Client: Which surface of the target does the binder cover?

Consultant: A short strand, its neighbouring loops and part of a helix on a DNA-binding protein from Microbacteriaceae. Every structure and outcome here is predicted by a model, not measured.

Client: The target sequence is: MTTAILDAVQVSPFLTEAQAASRLGVVPKTLRNWRSARTGPPALRLGRSVRYHIEGLDGWALEQTAA

The starting binder, a nanobody numbered sequentially along its chain, is: QVQLVESGGGLVQAGDSLRLSCAASGRTFSIVAMAWFRQAPGKEREFVAAIIWIIGITYYADSVRGRFTISKDNAKNTVNLRMNSLKSEDTAIYYCAALRYWDENDPGDTSADDYWGQGTQVTVSS

A model of the two together, with the target as the first chain:
């Protein structure tokens, strides 16, 4: 049960900070700085863990490239 | 570019129940949580309840825990707040919010980039 929940989060569209940084081509510190400034991609913190939903991450990234 | 429309407020008596609804439209991919806040006259806006958009985990302020229930209707992009056992202290304007960031350790923390409805009045008479 607990393992199945963790597997769903880990293999579903939620990324860790490191995975999200890699996807955007930035270092994790950039994501941390953006969260501290209340800017950057949508994120959620559960306990000490930070997660990024892939669709939210990609959608945000596309908005940054729009003129 | 998320639009929020609240409904369901009104005048009720203490002990009654009410159901608030909030319909979200637009670029909902930018949202991680939907929440209800409330503001009584002369007081600061306070957190009431939240639901994490994709995973459905819920959070409640201590003052409403056990009486209010937040839920999501995925088919309609709607978040509902069922308020049971209402008290006069629950009288406030209730605001729906769509949050771009959620920290379970600081549920009342909001950003200028969050989206807000216009609010719906709930009045509980004794």
């Amino acid at each position: 049960m607990t393992t199945a929940i963790l597997d769903a989060v880990q293999v579903s569209p939620f990324l860790t900070e490191a995975q999200a940084a890699s996807r955007l081509g930035v270092v994790p510190k950039t994501l941390r700085n953006w969260r501290s400034a209340r800017t950057g991609p949508p994120a959620l913190r559960l306990g000490r863990s930070v997660r990024y939903h892939i669709e939210g991450l990609d959608g945000w990234a596309l908005e940054q490239t729009a003129a | 570019q998320v639009q929020l429309v609240e409904s369901g407020g009104g005048l009720v008596q203490a002990g009654d129940s009410l159901r608030l609804s909030c319909a979200a439209s637009g670029r909902t991919f930018s949202i991680v949580a939907m929440a209800w806040f409330r503001q009584a006259p002369g007081k600061e806006r306070e957190f009431v309840a939240a639901i994490i958009w994709i995973i459905g985990i819920t959070y409640y302020a201590d003052s409403v825990r056990g009486r209010f229930t937040i839920s999501k209707d995925n088919a309609k992009n709607t978040v509902n707040l069922r308020m049971n056992s209402l008290k006069s202290e629950d009288t406030a304007i209730y605001y729906c919010a769509a949050l771009r960031y959620w920290d379970e350790n600081d549920p009342g923390d909001t950003s200028a980039d969050d989206y807000w409805g216009q609010g719906t009045q709930v009045t509980v008479s004794s």

How do they meet?

Consultant: The binder's CDR3 forms backbone hydrogen bonds with target Ala43 and Arg45 in the strand, and salt bridges with Arg38 and Arg45. CDR2 rests against target Phe14, Leu44 and His53, while CDR1 reaches the helix at Gly59 and Glu63. Each step is compared with the best design so far.

Client: Are Y101W and E104L, both in CDR3, likely to make the binder stickier?

Consultant: No, likely far less sticky. Binder Tyr101 lies against target Arg35, Arg38 and Ala43, while binder Glu104 touches Leu46 and hydrogen-bonds to the backbone of Arg45 and Gly47. With both replaced, the model finds no reliable placement for the binder, and neither mutation can be blamed individually.

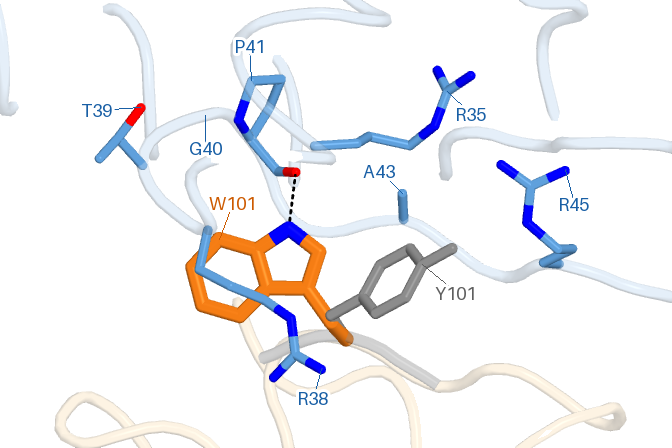
Y101W near target Arg35, Arg38 and Ala43, with the old side chain gray, the new one orange and target residues blue. Here and below, any dashes link polar atoms that lie close in one sampled model; the discussion ignores those that don't recur across predictions.

Client: With E104Y alone, is the binder tighter or looser?

Consultant: Looser, by prediction. Binder Tyr104 keeps the backbone bond to target Arg45 and the contact with Leu46, but both it and binder Asn105 lose their hydrogen bonds to target Gly47. A bulky ring may suit this turn poorly.

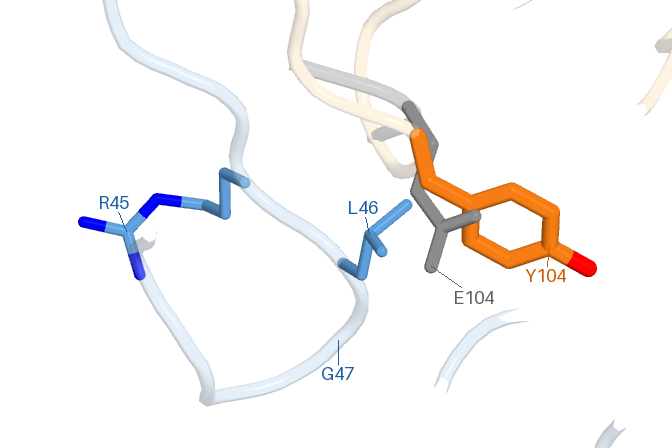
E104Y beside target Arg45, Leu46 and Gly47.

Client: Would I52V in CDR2, with Y101H, count as affinity-maturing?

Consultant: No, predicted affinity stays flat. The smaller binder Val52 still reaches target Leu44. Binder His101 gives up target Arg35 and Arg38, keeps Ala43, and hydrogen-bonds to the backbone of Thr39 and Pro41. Binder Arg100 also gains a salt bridge to target Glu63. Gains and losses may cancel, and the starting design stays.

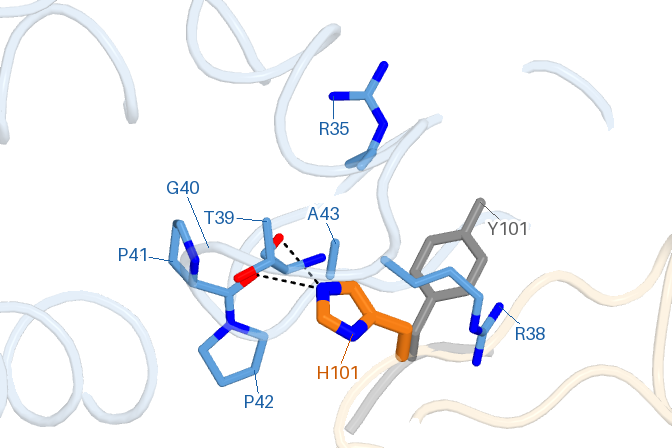
Y101H among target Arg38, Thr39, Pro41 and Ala43.

Client: Suppose I say that I54P in CDR2, with Y101F, would impair recognition. True?

Consultant: Not true; predicted recognition stays steady. Binder Pro54 touches target Phe14 and His53, as isoleucine does. Binder Phe101, lacking tyrosine's hydroxyl, trades target Arg35 for Thr39 and keeps Arg38 and Ala43. The pair is not adopted.

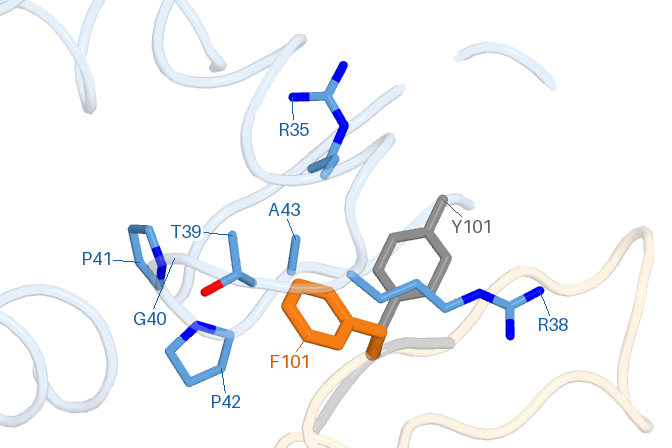
Y101F beside target Arg38, Thr39 and Ala43.

Client: Assume I54A accompanies Y101F instead. Is binding predicted to drop?

Consultant: No, it's predicted to rise, and both mutations are carried forward. Binder Phe101 sits as in the previous step, Ala54 keeps target Phe14 but leaves His53, and binder Ser111 gains a hydrogen bond to target Arg38. Alanine thus outperforms proline in this pairing, perhaps because it lets CDR2 settle more freely.

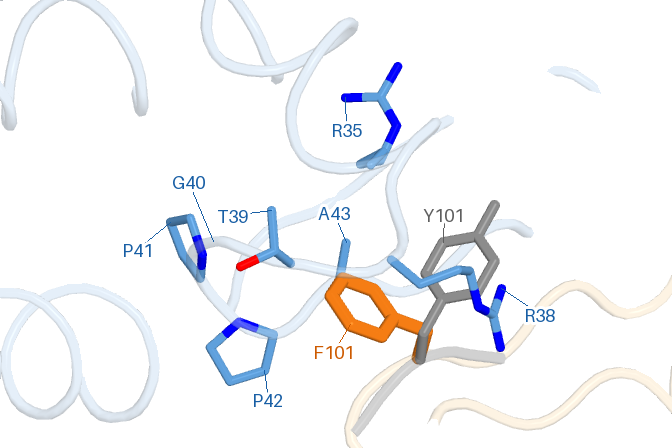
Y101F against the target stretch from Arg38 to Ala43.

Client: Is the E104D variant expected to keep, gain or lose binding?

Consultant: It is likely to gain, and it becomes the best design so far. Binder Asp104 retains glutamate's contacts with target Arg45, Leu46 and Gly47. Elsewhere, binder Ser111 settles against target Arg38 and binder Ile57 leaves target Ile5. Those shifts hardly explain the gain, though a shorter acid may hold the same arrangement with less flexibility.

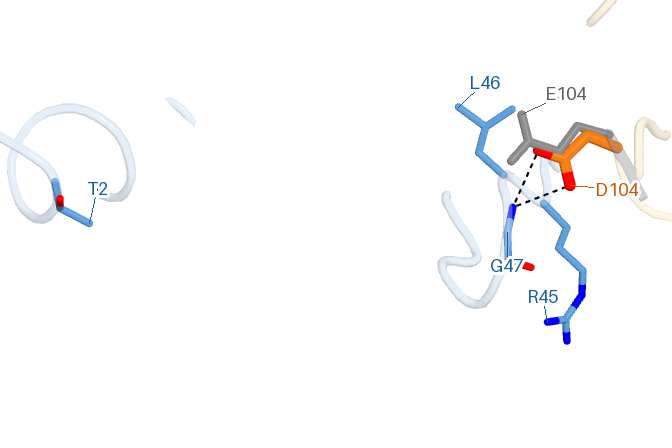
E104D next to target Arg45, Leu46 and Gly47.

Client: Are F101R and W102F in CDR3 likely to make it stickier?

Consultant: No, likely less sticky. Binder Phe102 preserves tryptophan's backbone bonds to the strand and its contact with target Leu44. Binder Arg101 hydrogen-bonds to the backbone of target Thr39 and Gly40 but abandons Pro42 and Ala43, and binder Asn105 loses target Gly47. A positive charge beside target Arg38 may be unwelcome, although either mutation could be responsible.

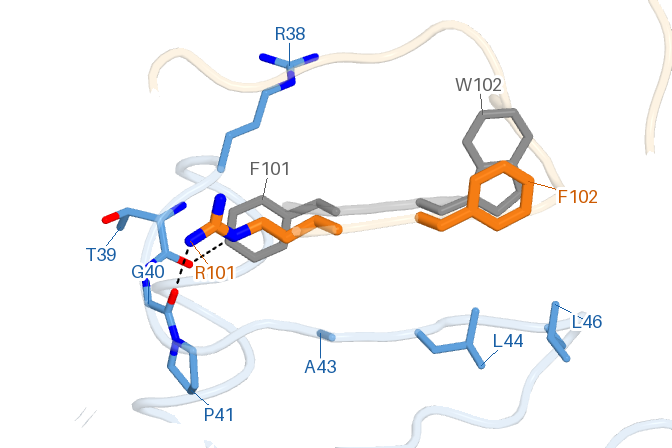
F101R and W102F near target Arg38, Thr39, Ala43 and Leu44.

Client: With I55W in CDR2 and S111W in CDR3, is the binder tighter or looser?

Consultant: Neither; predicted affinity matches the best design so far, which stays. Binder Trp55 extends beyond target Phe14 to Leu44 and Leu46, and binder Trp111 adds target Thr39 to Arg38. However, binder Phe101 loses Arg38 and Thr39, so the large rings may partly displace useful packing.

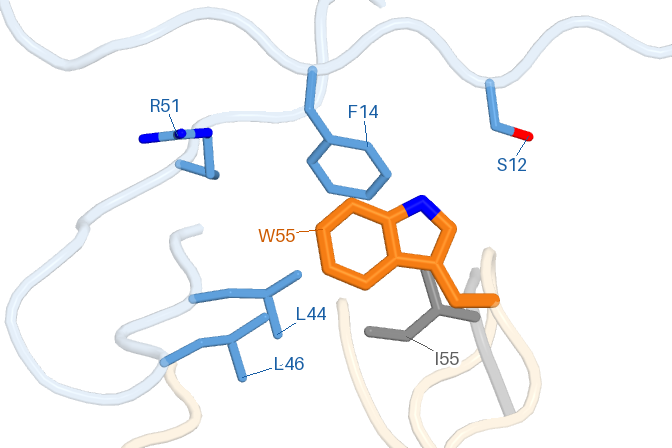
I55W near target Phe14, Leu44 and Leu46.

Client: Would F101T with D104N be an affinity-maturing change?

Consultant: No, it erodes predicted affinity severely, leaving no trustworthy bound arrangement. The binder loses both the ring that lies against target Arg38, Thr39, Pro42 and Ala43 and the negative charge near Arg45. Their separate effects are unknown, but the same two positions change in the first step, with a similar result.

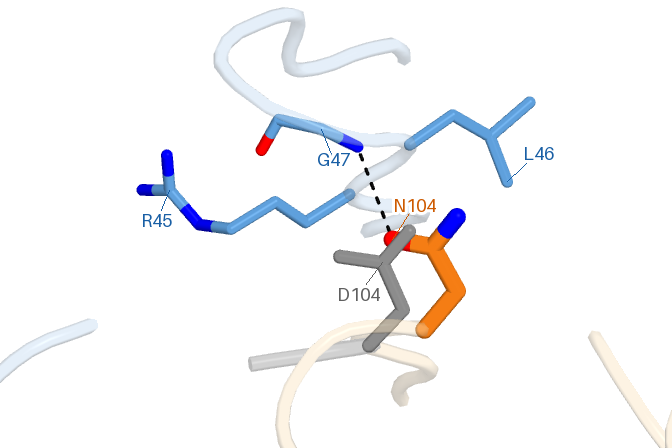
D104N beside target Arg45, Leu46 and Gly47.

Client: T110V in CDR3 would impair recognition. True?

Consultant: Not true; recognition is predicted to hold steady. Binder Thr110 only grazes target Arg38, and so does valine. Replacing a hydroxyl with a methyl probably matters little at this fringe, and threonine stays.

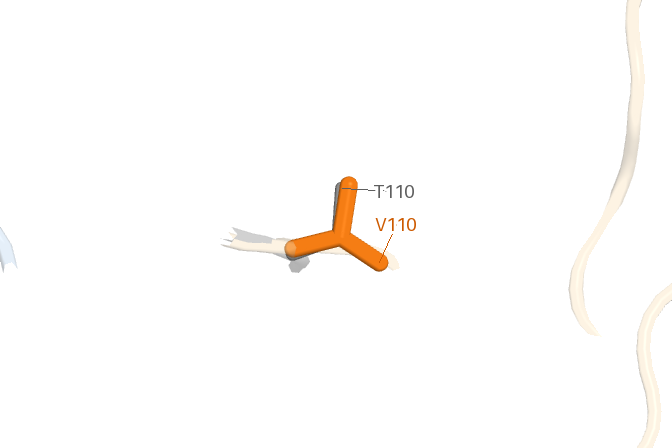
T110V, with the old binder laid onto the new pose and no target residue close enough to draw.

Client: Assume F29E is introduced in CDR1. Is binding predicted to drop?

Consultant: No, it's predicted to stay level. Binder Phe29 lies along the target helix at Gly56, Gly59 and Glu63, whereas Glu29 touches Glu55 instead. Binder Val32 gains target Ala43 and Leu44, which may offset the loss of the ring. The mutation is not retained at this step.

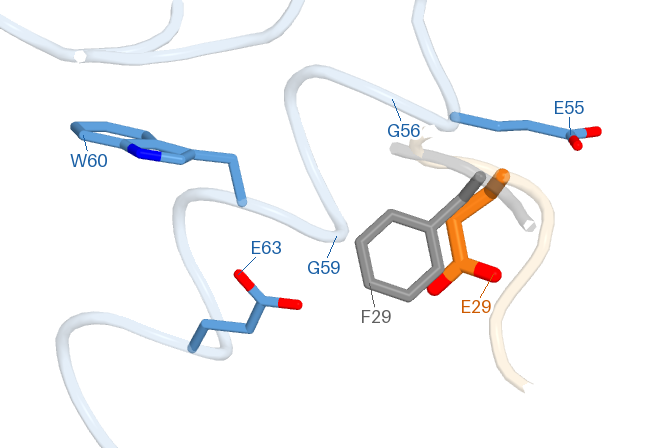
F29E along the target helix from Glu55 to Glu63.

Client: Is a variant with R100H and F101Y expected to keep, gain or lose binding?

Consultant: It is likely to lose binding. Binder His100 keeps arginine's bonds to target Gly40 and Ala43 and adds contact with Pro42. Binder Tyr101 leaves target Arg38, Thr39 and Pro42 for Arg35 and a hydrogen bond to Arg45. Moving the ring off that loop may be the cost, but the pair alone cannot show it.

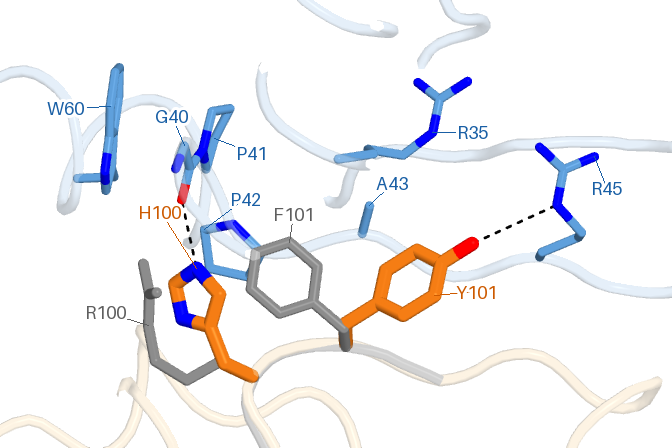
R100H and F101Y near target Arg35, Pro42, Ala43 and Arg45.

Client: Is F101Y by itself likely to make it stickier?

Consultant: No, likely less sticky, so Phe101 stays. Here binder Tyr101 touches target Arg38 and hydrogen-bonds to the backbone of Thr39 and Gly40, but no longer lies against Thr39, Pro42 or Ala43. In this design, a plain ring's packing seems worth more than the extra polar bonds.

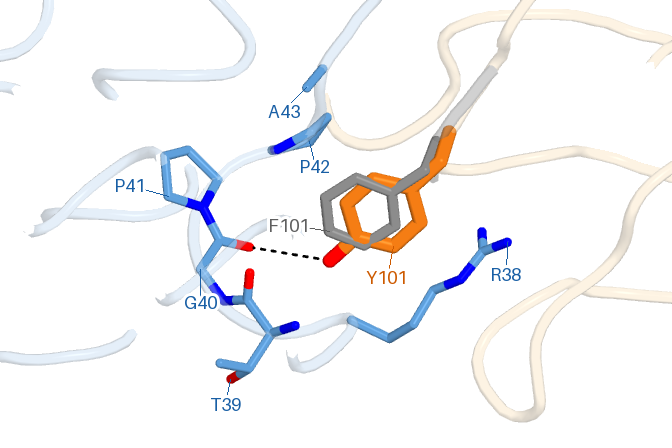
F101Y beside target Arg38, Thr39, Gly40 and Ala43.

Client: With F29E and S30L together in CDR1, is the binder tighter or looser?

Consultant: Predicted tighter, and both are carried forward. Binder Glu29 again moves to target Glu55. Binder Ser30 only brushes target Pro42, but Leu30 nestles against Gly59 and Trp60. Binder Arg27 exchanges its salt bridge with target Glu63 for a hydrogen bond to the Gly59 backbone. Since F29E alone is neutral, leucine makes the difference in this pairing, plausibly by covering an exposed nonpolar patch.

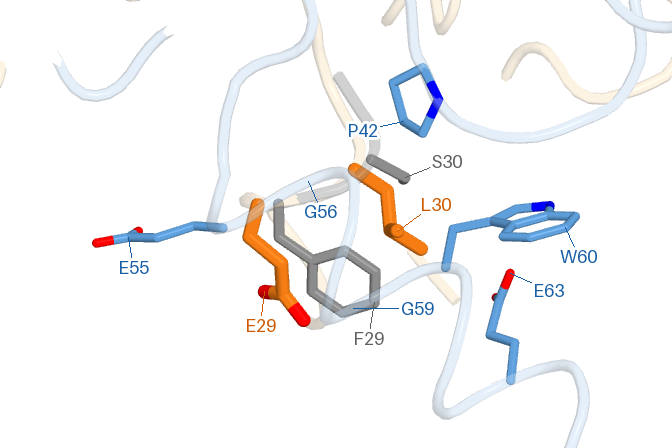
F29E and S30L near target Glu55, Gly59 and Trp60.

Client: Would L99R with F101H in CDR3 mature affinity?

Consultant: No, it erodes predicted affinity. Neither leucine nor arginine at binder position 99 makes lasting contact with the target. Binder His101 keeps target Thr39 but loses Arg38 and Ala43, while binder Val32 and Asn105 lose contacts along the strand and at Gly47. Histidine is tolerated earlier as a replacement for tyrosine, so it may simply fall short of phenylalanine, or Arg99 may disturb the loop.

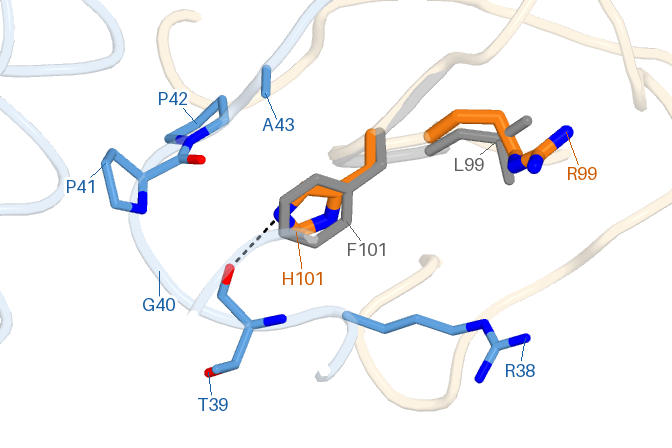
L99R and F101H, with target Arg38, Thr39 and Ala43.

Client: L30Y in CDR1 with N105G in CDR3 would impair recognition. True?

Consultant: True, recognition is predicted to suffer. Binder Tyr30 hydrogen-bonds to target Gly59 and Glu63 but leaves Trp60, and binder Arg27 loses its bond to Gly59. Binder Gly105 forfeits asparagine's hydrogen bond to target Gly47 and may loosen the turn. Either end of the interface could account for the decline.

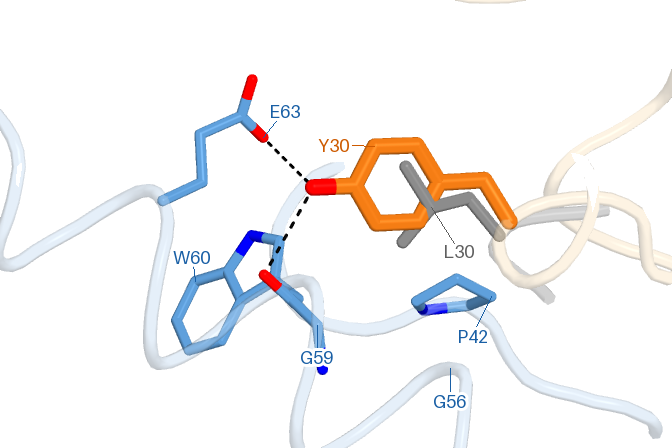
L30Y near target Pro42, Gly59, Trp60 and Glu63.

Client: Assume I52V and I55L are introduced in CDR2. Is binding predicted to drop?

Consultant: No, it's predicted to stay level, and the pair is not adopted. Binder Val52 still meets target Leu44, and binder Leu55 still meets Phe14, although binder Val32 slips off the strand. This patch appears to accept similar nonpolar side chains.

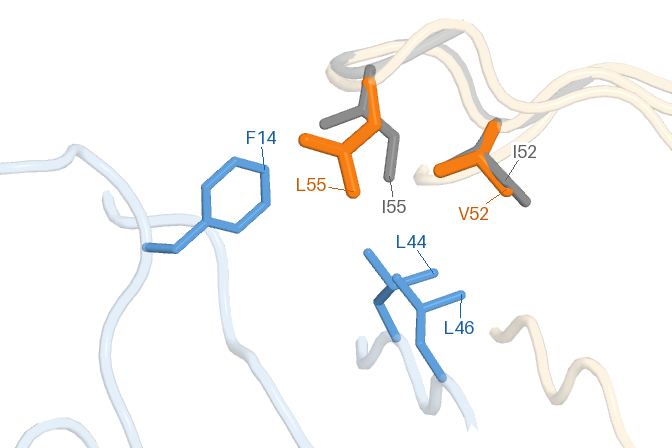
I52V and I55L beside target Phe14, Leu44 and Leu46.

Client: Which design is best overall?

Consultant: The one carrying F29E, S30L, I54A, Y101F and E104D. It has a confidently modelled interface and is predicted to bind far better than the start. Its sequence is: QVQLVESGGGLVQAGDSLRLSCAASGRTELIVAMAWFRQAPGKEREFVAAIIWAIGITYYADSVRGRFTISKDNAKNTVNLRMNSLKSEDTAIYYCAALRFWDDNDPGDTSADDYWGQGTQVTVSS

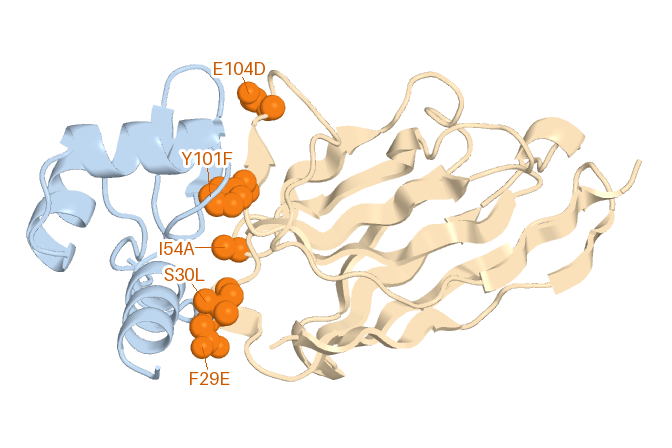
The whole final complex, with the target pale blue, the binder pale orange and the side chains that differ from the start as orange spheres.

Client: What does this target want from a binder?

Consultant: The predictions favor a CDR3 whose positions 100 to 104 pair with the backbone of target Ala43 and Arg45. They favor phenylalanine at binder position 101, against target Arg38, Thr39 and Ala43, and a short acid at 104, which joins binder Asn105 in hydrogen-bonding to target Gly47. Binder Asp103 and Asp109 supply salt bridges to target Arg45 and Arg38, though neither is varied here.

Around that core, they favor leucine at binder position 30, alongside Glu29, to cover target Gly59 and Trp60. Nonpolar side chains at binder 52 and 55 suit target Leu44 and Phe14, with a small alanine at 54. Extra bulk at 55 and 111 brings no predicted gain. The predictions argue against tyrosine at 104, against trading the packing of Phe101 for polar bonds, and against changes that cost the hydrogen bonds to target Gly47.